# A nanobody against an archaeal winged helix-turn-helix regulator

The target's only tyrosine sat on a strand within the binding site, where it hydrogen-bonded to the backbone of a nanobody loop. That target was a winged helix-turn-helix transcriptional regulator from a Candidatus Bathyarchaeota archaeon, possibly one domain of it, and the binder was a 117-residue VHH. All structures and binding outcomes here were computed, and none was measured.

Target sequence: MKLNDEDLKFAQKLRTFNEPLTLDEISERIGRSKTEVEKRMSRLVKADVVKVFIRQNDKGKLVAKYVIL

Starting nanobody: QVQLQESGGGLVQPGGSLRLSCAASGSDISLSVLGWYRQAPGKQREPVAISLTASNTSYAEPVKGRFTISRDNAQNKVYLQMNSLKPEDTAVYYCWLLPPNSTDESWGQGTQVTVSS

The two are predicted to dock like this:
Amino acid sequence: MKLNDEDLKFAQKLRTFNEPLTLDEISERIGRSKTEVEKRMSRLVKADVVKVFIRQNDKGKLVAKYVIL
Amino acid sequence: QVQLQESGGGLVQPGGSLRLSCAASGSDISLSVLGWYRQAPGKQREPVAISLTASNTSYAEPVKGRFTISRDNAQNKVYLQMNSLKPEDTAVYYCWLLPPNSTDESWGQGTQVTVSS
Repeated sequence: MKLNDEDLKFAQKLRTFNEPLTLDEISERIGRSKTEVEKRMSRLVKADVVKVFIRQNDKGKLVAKYVIL
Repeated sequence: QVQLQESGGGLVQPGGSLRLSCAASGSDISLSVLGWYRQAPGKQREPVAISLTASNTSYAEPVKGRFTISRDNAQNKVYLQMNSLKPEDTAVYYCWLLPPNSTDESWGQGTQVTVSS
């Protein structure tokens, strides 16, 4: 899958983070809406350039976290 | 909230195969972590197969090489191909989904798989 310029800009911002983050955390750090972050992340995941982790939060609930490869 | 519905369970002889299907509705699954869990009578529910992405999957040790998880994002479905079935695979199998922006895991109602002579 080929990424467009906006996808690549989003990926470059992700590379500045040194840890896996939830989509909400990513939205907050880069100042973009949750909907926009979901759209871009979906494209990066389909392009196999993002690693996904399952983690537990403080309440023992599972969350998905994302990091650029 | 994503709703999940399993199908494809049944009674099969040892060495046989089954293909479980799970239809998701209420949301696009392409960013979700997807999986299959199972629960045998008197045992705790355990993970069987997890799809972190379409190309990144993992399996419980007892099913490696025999079971394959796959997804069809266009049809919003996830599958479990079960080959070389054994009596110890007998359980209720649950489709599971972890959405990308919530802690609200979704579970199907379960489909019974029985491996018996």

Numbering runs sequentially along each chain and follows no antibody scheme. At the start, CDR1 lay against the target helix bearing Glu38 to Lys46, CDR2 met the strand bearing Val52 and Ile54, and CDR3 covered Lys61 to Ala64 and reached across to Leu23. Each variant was made from the running best.

## The CDR2 strand contact and the CDR3 tip

For L52N, the model expected binding to rise. In CDR2, Leu52 had rested against target Ile54, whereas Asn52 hydrogen-bonded to the backbone of target Val52. Meanwhile, binder Leu98 picked up a contact with Ile54. An amide suits an exposed strand backbone, so the gain probably came from adding a polar bond while keeping Ile54 covered. The mutation was carried forward.

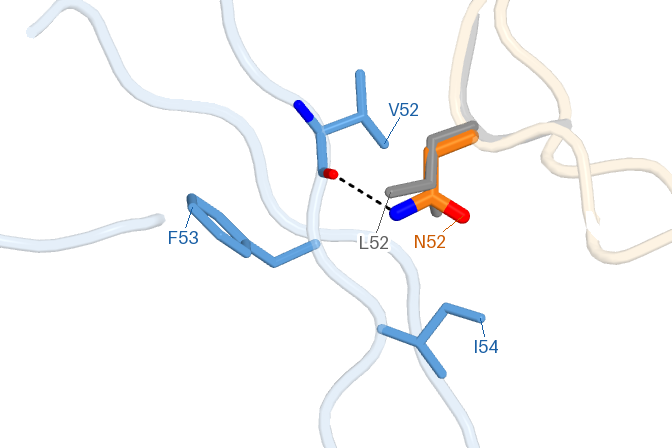
L52N beside target Val52, Phe53 and Ile54, with the old side chain gray, the new one orange and target residues blue. Only one of the repeated predictions is pictured each time, with dashes for its possible hydrogen bonds; the text goes by what most predictions agree on, which may be fewer bonds.

N101H, applied to this binder, yielded a far looser predicted complex. Asn101 in CDR3 had touched target Leu23 and hydrogen-bonded to Glu38, and with histidine the nanobody could not be placed reliably. The larger, rigid ring may have failed to reproduce the amide's geometry. Asn101 stayed.

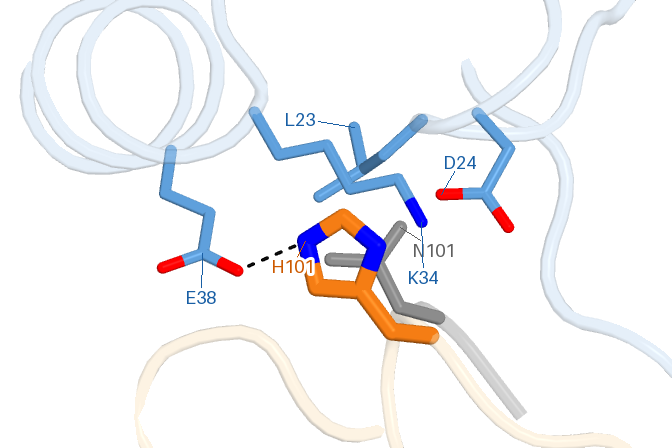
N101H with target Leu23, Asp24, Lys34 and Glu38.

## The helix face and the base of CDR3

In terms of predicted binding, L31V made the nanobody far inferior to the running best. Leu31 in CDR1 had nestled among target Glu38, Met41, Ser42 and Val45, its backbone bonded to Tyr66. The valine variant had no dependable pose and was dropped. Being shorter and branched near the backbone, valine presumably could not fill the same space.

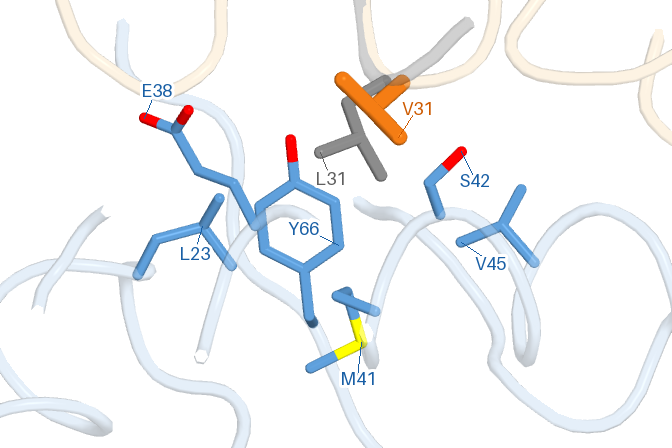
L31V laid onto the earlier pose, near target Glu38, Met41, Ser42, Val45 and Tyr66.

W96L was computed to be strongly unfavorable for binding. Trp96, at the base of CDR3, had only grazed target Ile54 and Leu62, yet its replacement left the docking uncertain. Such light contacts did not explain the loss, though the indole may have braced the nanobody's own loops. Tryptophan was retained.

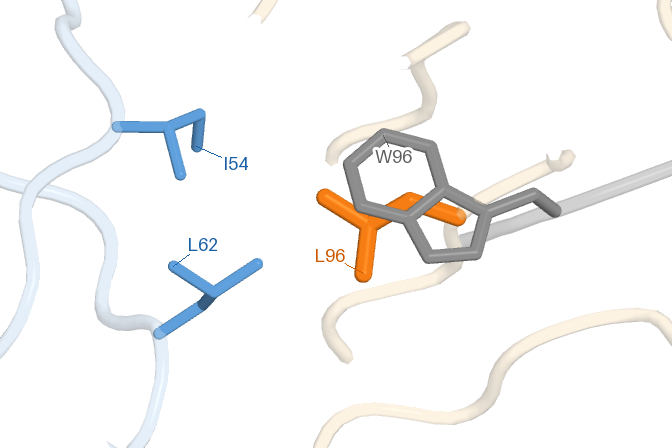
W96L with target Ile54 and Leu62.

## Between the helix and the strand

As far as modelled binding went, T53I was highly detrimental. Thr53 in CDR2 had sat against target Val45 and Val52, where helix met strand, and no convincing arrangement emerged with isoleucine. Those valines might seem to invite a greasier partner, but the space may have been too tight, or the hydroxyl may have helped shape the loop. Thr53 was kept.

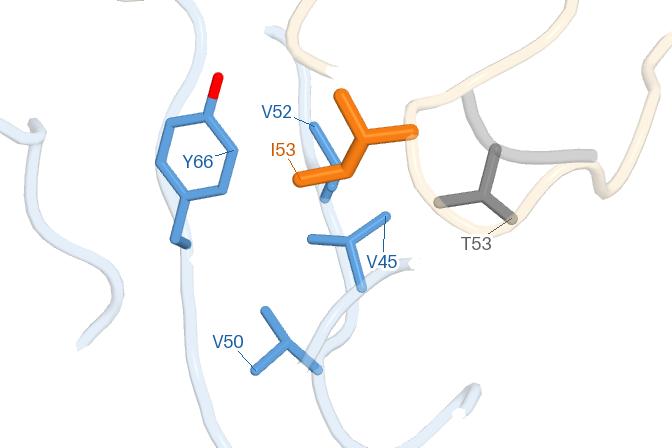
T53I laid onto the earlier pose, with target Val45, Val50, Val52 and Tyr66.

Applied to this binder, N52V was predicted to be very damaging to binding and was discarded. Valine could not supply the side-chain hydrogen bond from Asn52 to the backbone of target Val52, which may be why the complex became poorly defined.

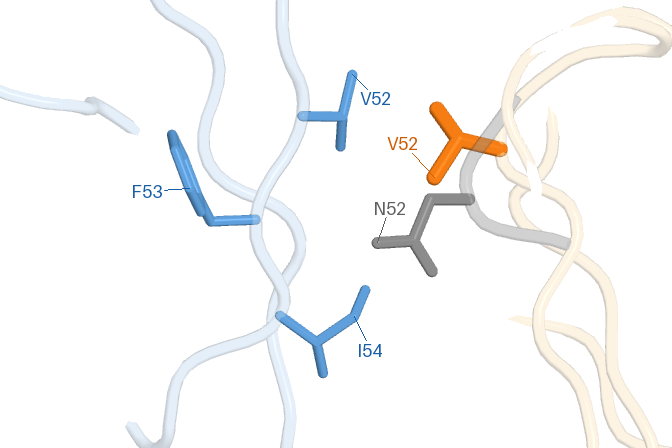
N52V with target Val52, Phe53 and Ile54.

For L31F, the model expected binding to fall steeply. Leucine's fit against target Met41, Val45 and their neighbors gave way to an uncertain pose. Since the smaller valine had also failed, hydrophobicity alone seemed insufficient, and the surface probably selected for leucine's size and shape. Leu31 remained.

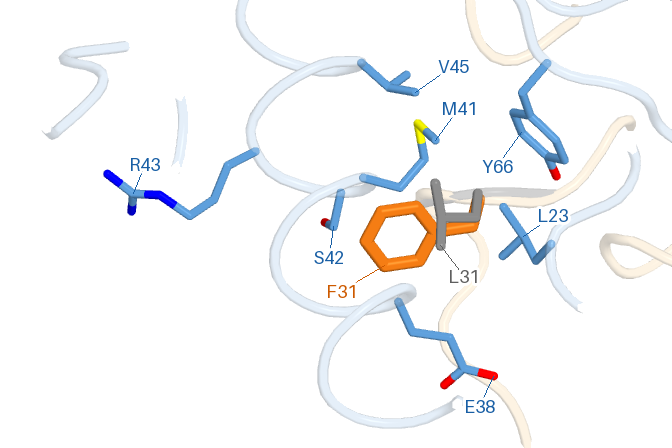
L31F laid onto the earlier pose, near target Glu38, Met41, Ser42, Val45 and Tyr66.

N52I yielded a much looser binder in the model and was set aside. The bond to the backbone of target Val52 was again forfeited, with no reliable pose in its place. Leucine, valine and isoleucine had now all fared worse than asparagine, suggesting that binder position 52 needed a polar group more than hydrocarbon bulk.

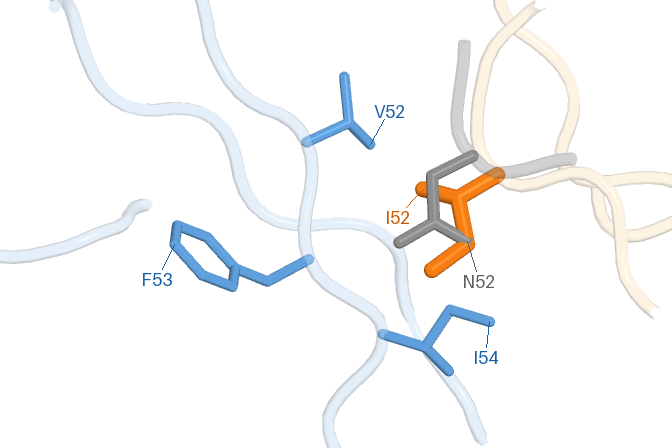
N52I with target Val52, Phe53 and Ile54.

In terms of expected binding, S30G left the nanobody far below the running best. Ser30 in CDR1 had hydrogen-bonded to target Ser42 in the starting design, but by now it only brushed Ser42, Val45 and Lys46. The glycine variant could not be docked with confidence. Those faint contacts hardly accounted for this, and added flexibility beside binder Leu31 was one possible cause. The mutation was not kept.

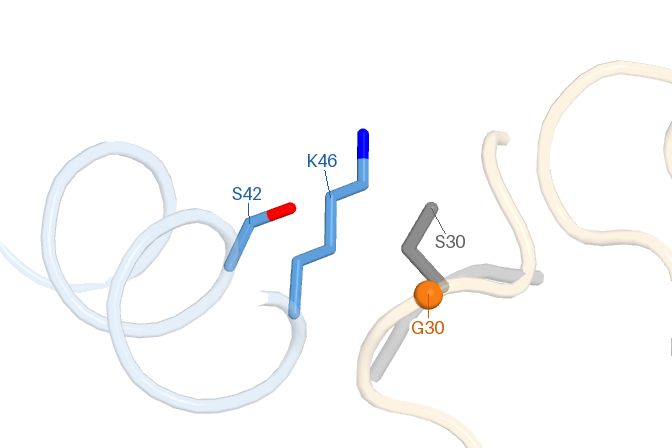
S30G with target Ser42 and Lys46.

T53K was predicted to be very unfavorable for binding and was rejected. Threonine's contacts with target Val45 and Val52 were replaced by no well-defined interface. Burying a charge between valines would be costly, but the uncharged isoleucine had failed too, so excess size or loss of the hydroxyl was the likelier common cause.

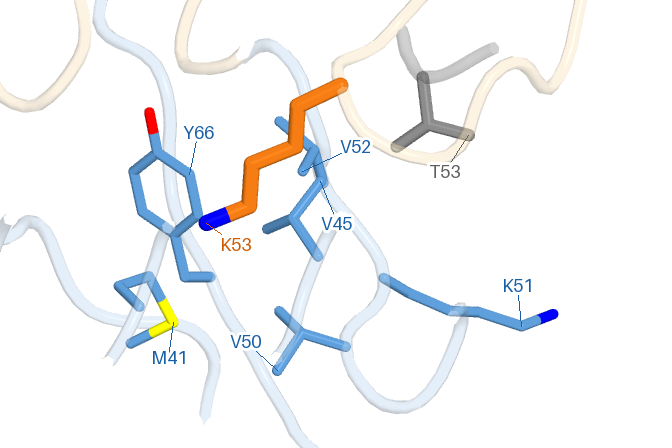
T53K laid onto the earlier pose, near target Met41, Val45, Lys51, Val52 and Tyr66.

## The polar residues of CDR3

As far as computed binding went, E105Q was detrimental, though less severely than the preceding mutations. Binder Glu105 had made only glancing contact with target Leu62, and the glutamine variant lacked a trustworthy pose. The swap preserved size and removed a negative charge, so attraction to this lysine-rich target may have mattered, although no salt bridge had been seen. Glu105 stayed.

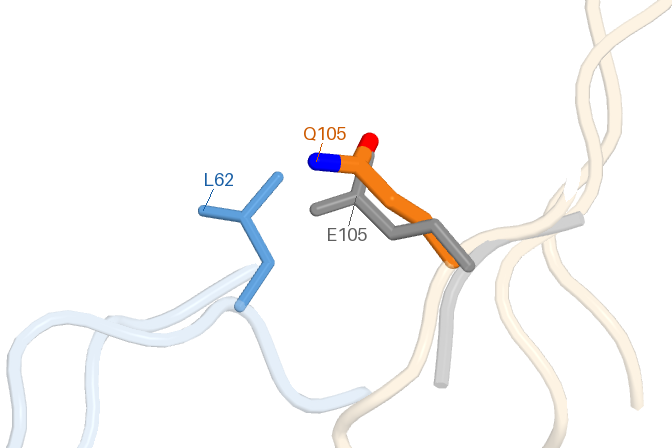
E105Q with target Leu62.

Applied to this binder, N101R was predicted to be severely detrimental to binding. Arginine might in principle have paired with target Glu38, but no settled pose replaced asparagine's contacts with Glu38 and Leu23. Together with the histidine result, this suggested a position suited to a compact polar side chain. Asn101 was again retained.

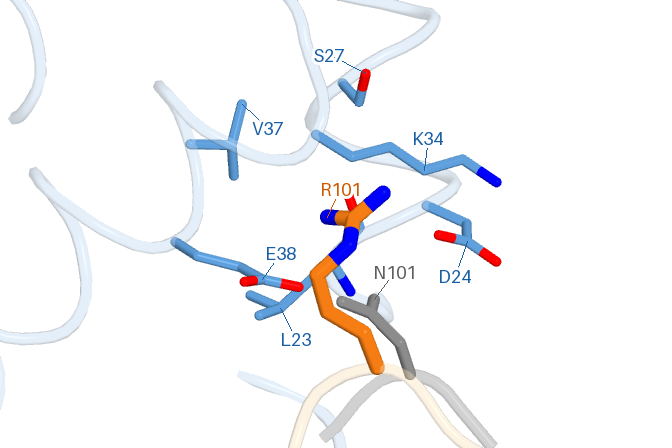
N101R laid onto the earlier pose, near target Leu23, Asp24, Lys34 and Glu38.

## The rim along the strand and helix

For N56Q, the model expected binding to rise. Asn56 in CDR2 had made no consistent contact, whereas Gln56 lay against target Lys51 and Val52 and hydrogen-bonded to the Val52 backbone. The extra methylene apparently brought the amide within reach of the strand. Binder Leu98 lost its contact with target Ile54, as did Pro100 with target Leu23, but the variant still became the running best.

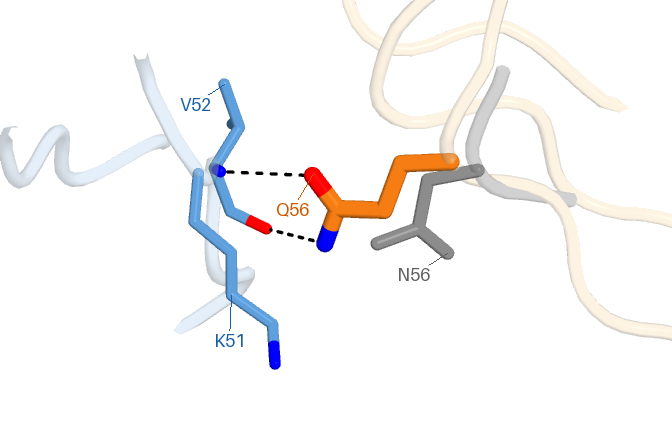
N56Q with target Lys51 and Val52.

S30I, applied to that design, yielded a far tighter predicted binder. Where Ser30 had merely skimmed target Ser42 and Lys46, Ile30 packed against both and against Val45, plausibly extending the nonpolar patch begun by binder Leu31. The contacts of Leu98 with target Ile54 and of Pro100 with target Leu23 returned. In exchange, Thr53 left target Val45, and Gln56 stopped packing against target Val52 while keeping its hydrogen bond. The mutation was carried forward.

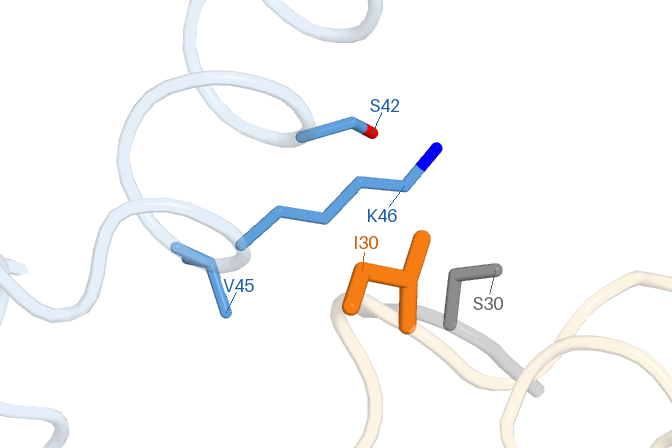
S30I with target Ser42, Val45 and Lys46.

## The interface leucines and the Asp48 loop

In terms of modelled binding, L31E made the nanobody far inferior to the running best. Leucine's packing on the helix gave way to an unreliable pose. Glutamate would have placed a charge against target Met41 and Val45 and near the like-charged Glu38, a likely penalty on top of the altered shape. Leu31 was kept.

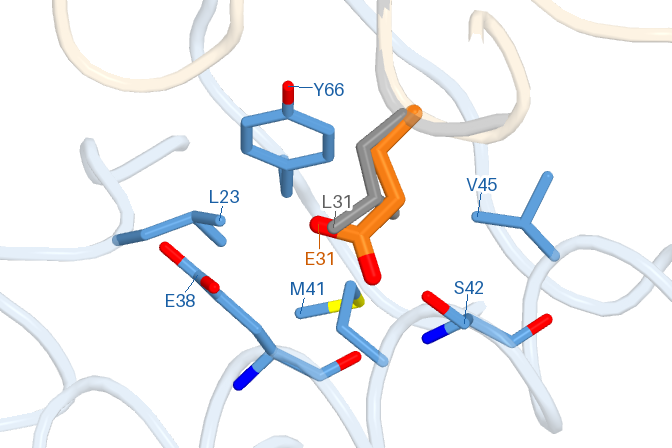
L31E laid onto the earlier pose, near target Glu38, Met41, Ser42, Val45 and Tyr66.

L98R was computed to be highly unfavorable for binding and was dropped. Leu98 in CDR3 had covered target Ile54, Leu62, Val63 and Ala64, and the arginine variant could not be positioned convincingly. That nonpolar surface probably offered little to compensate a buried guanidinium, particularly with target Lys61 nearby.

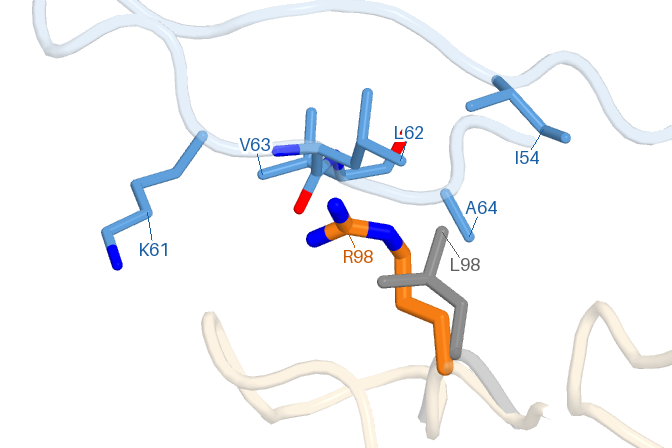
L98R laid onto the earlier pose, with target Ile54, Lys61, Leu62, Val63 and Ala64.

As far as predicted binding went, S55W was about neutral. Ser55 in CDR2 had hydrogen-bonded to Asp48 in a target loop, and tryptophan preserved a bond while also leaning on that aspartate. There seemed to be room for the ring, but covering a charged residue apparently added little. The running best kept Ser55.

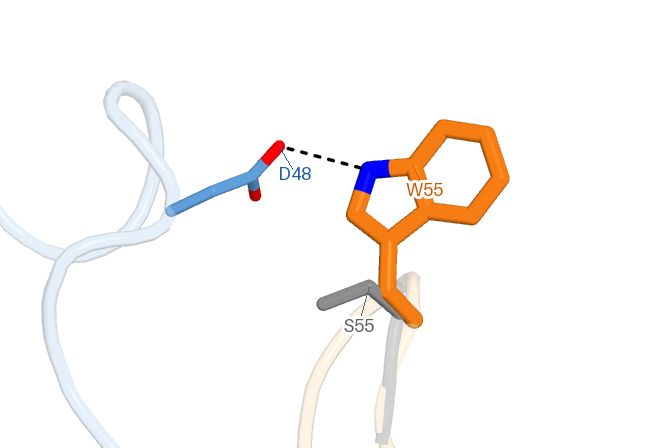
S55W with target Asp48.

## The whole interface

The best design overall carried S30I/L52N/N56Q. It was predicted to bind far better than the starting nanobody, and its interface was modelled with confidence.

Final nanobody: QVQLQESGGGLVQPGGSLRLSCAASGSDIILSVLGWYRQAPGKQREPVAISNTASQTSYAEPVKGRFTISRDNAQNKVYLQMNSLKPEDTAVYYCWLLPPNSTDESWGQGTQVTVSS

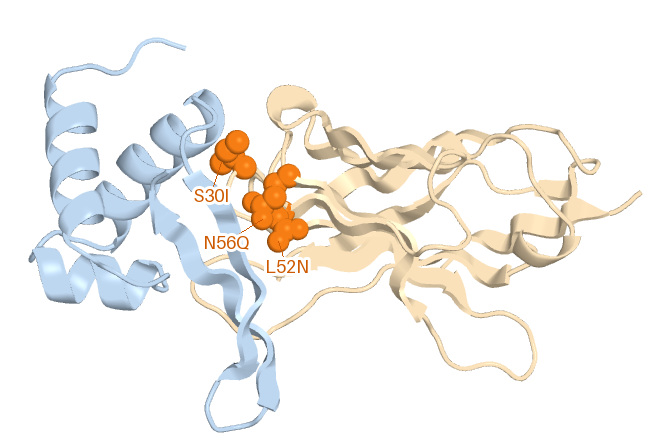
The final complex, with the target pale blue, the binder pale orange and side chains that differ from the start as orange spheres.

The predictions favored a binder with well-fitted aliphatic side chains on the helix and the strands. In CDR1, that meant isoleucine at 30 against target Ser42, Val45 and Lys46, and leucine at 31 against Met41 and its neighbors, with its backbone bonded to Tyr66. In CDR3, it meant leucine at 98 over target Ile54 and Leu62 to Ala64. The backbone of target Val52 was best served by amides of suitable reach, asparagine at binder position 52 and glutamine at 56.

Around these, the predictions favored keeping the binder's compact Thr53 and Asn101, along with Trp96 and Glu105 despite their modest contacts. Position 55 accepted either serine or tryptophan as a partner for target Asp48. They argued against glycine at 30, a smaller, aromatic or acidic replacement at 31, aliphatic residues at 52, larger side chains at 53 or 101, and a positive charge at 98.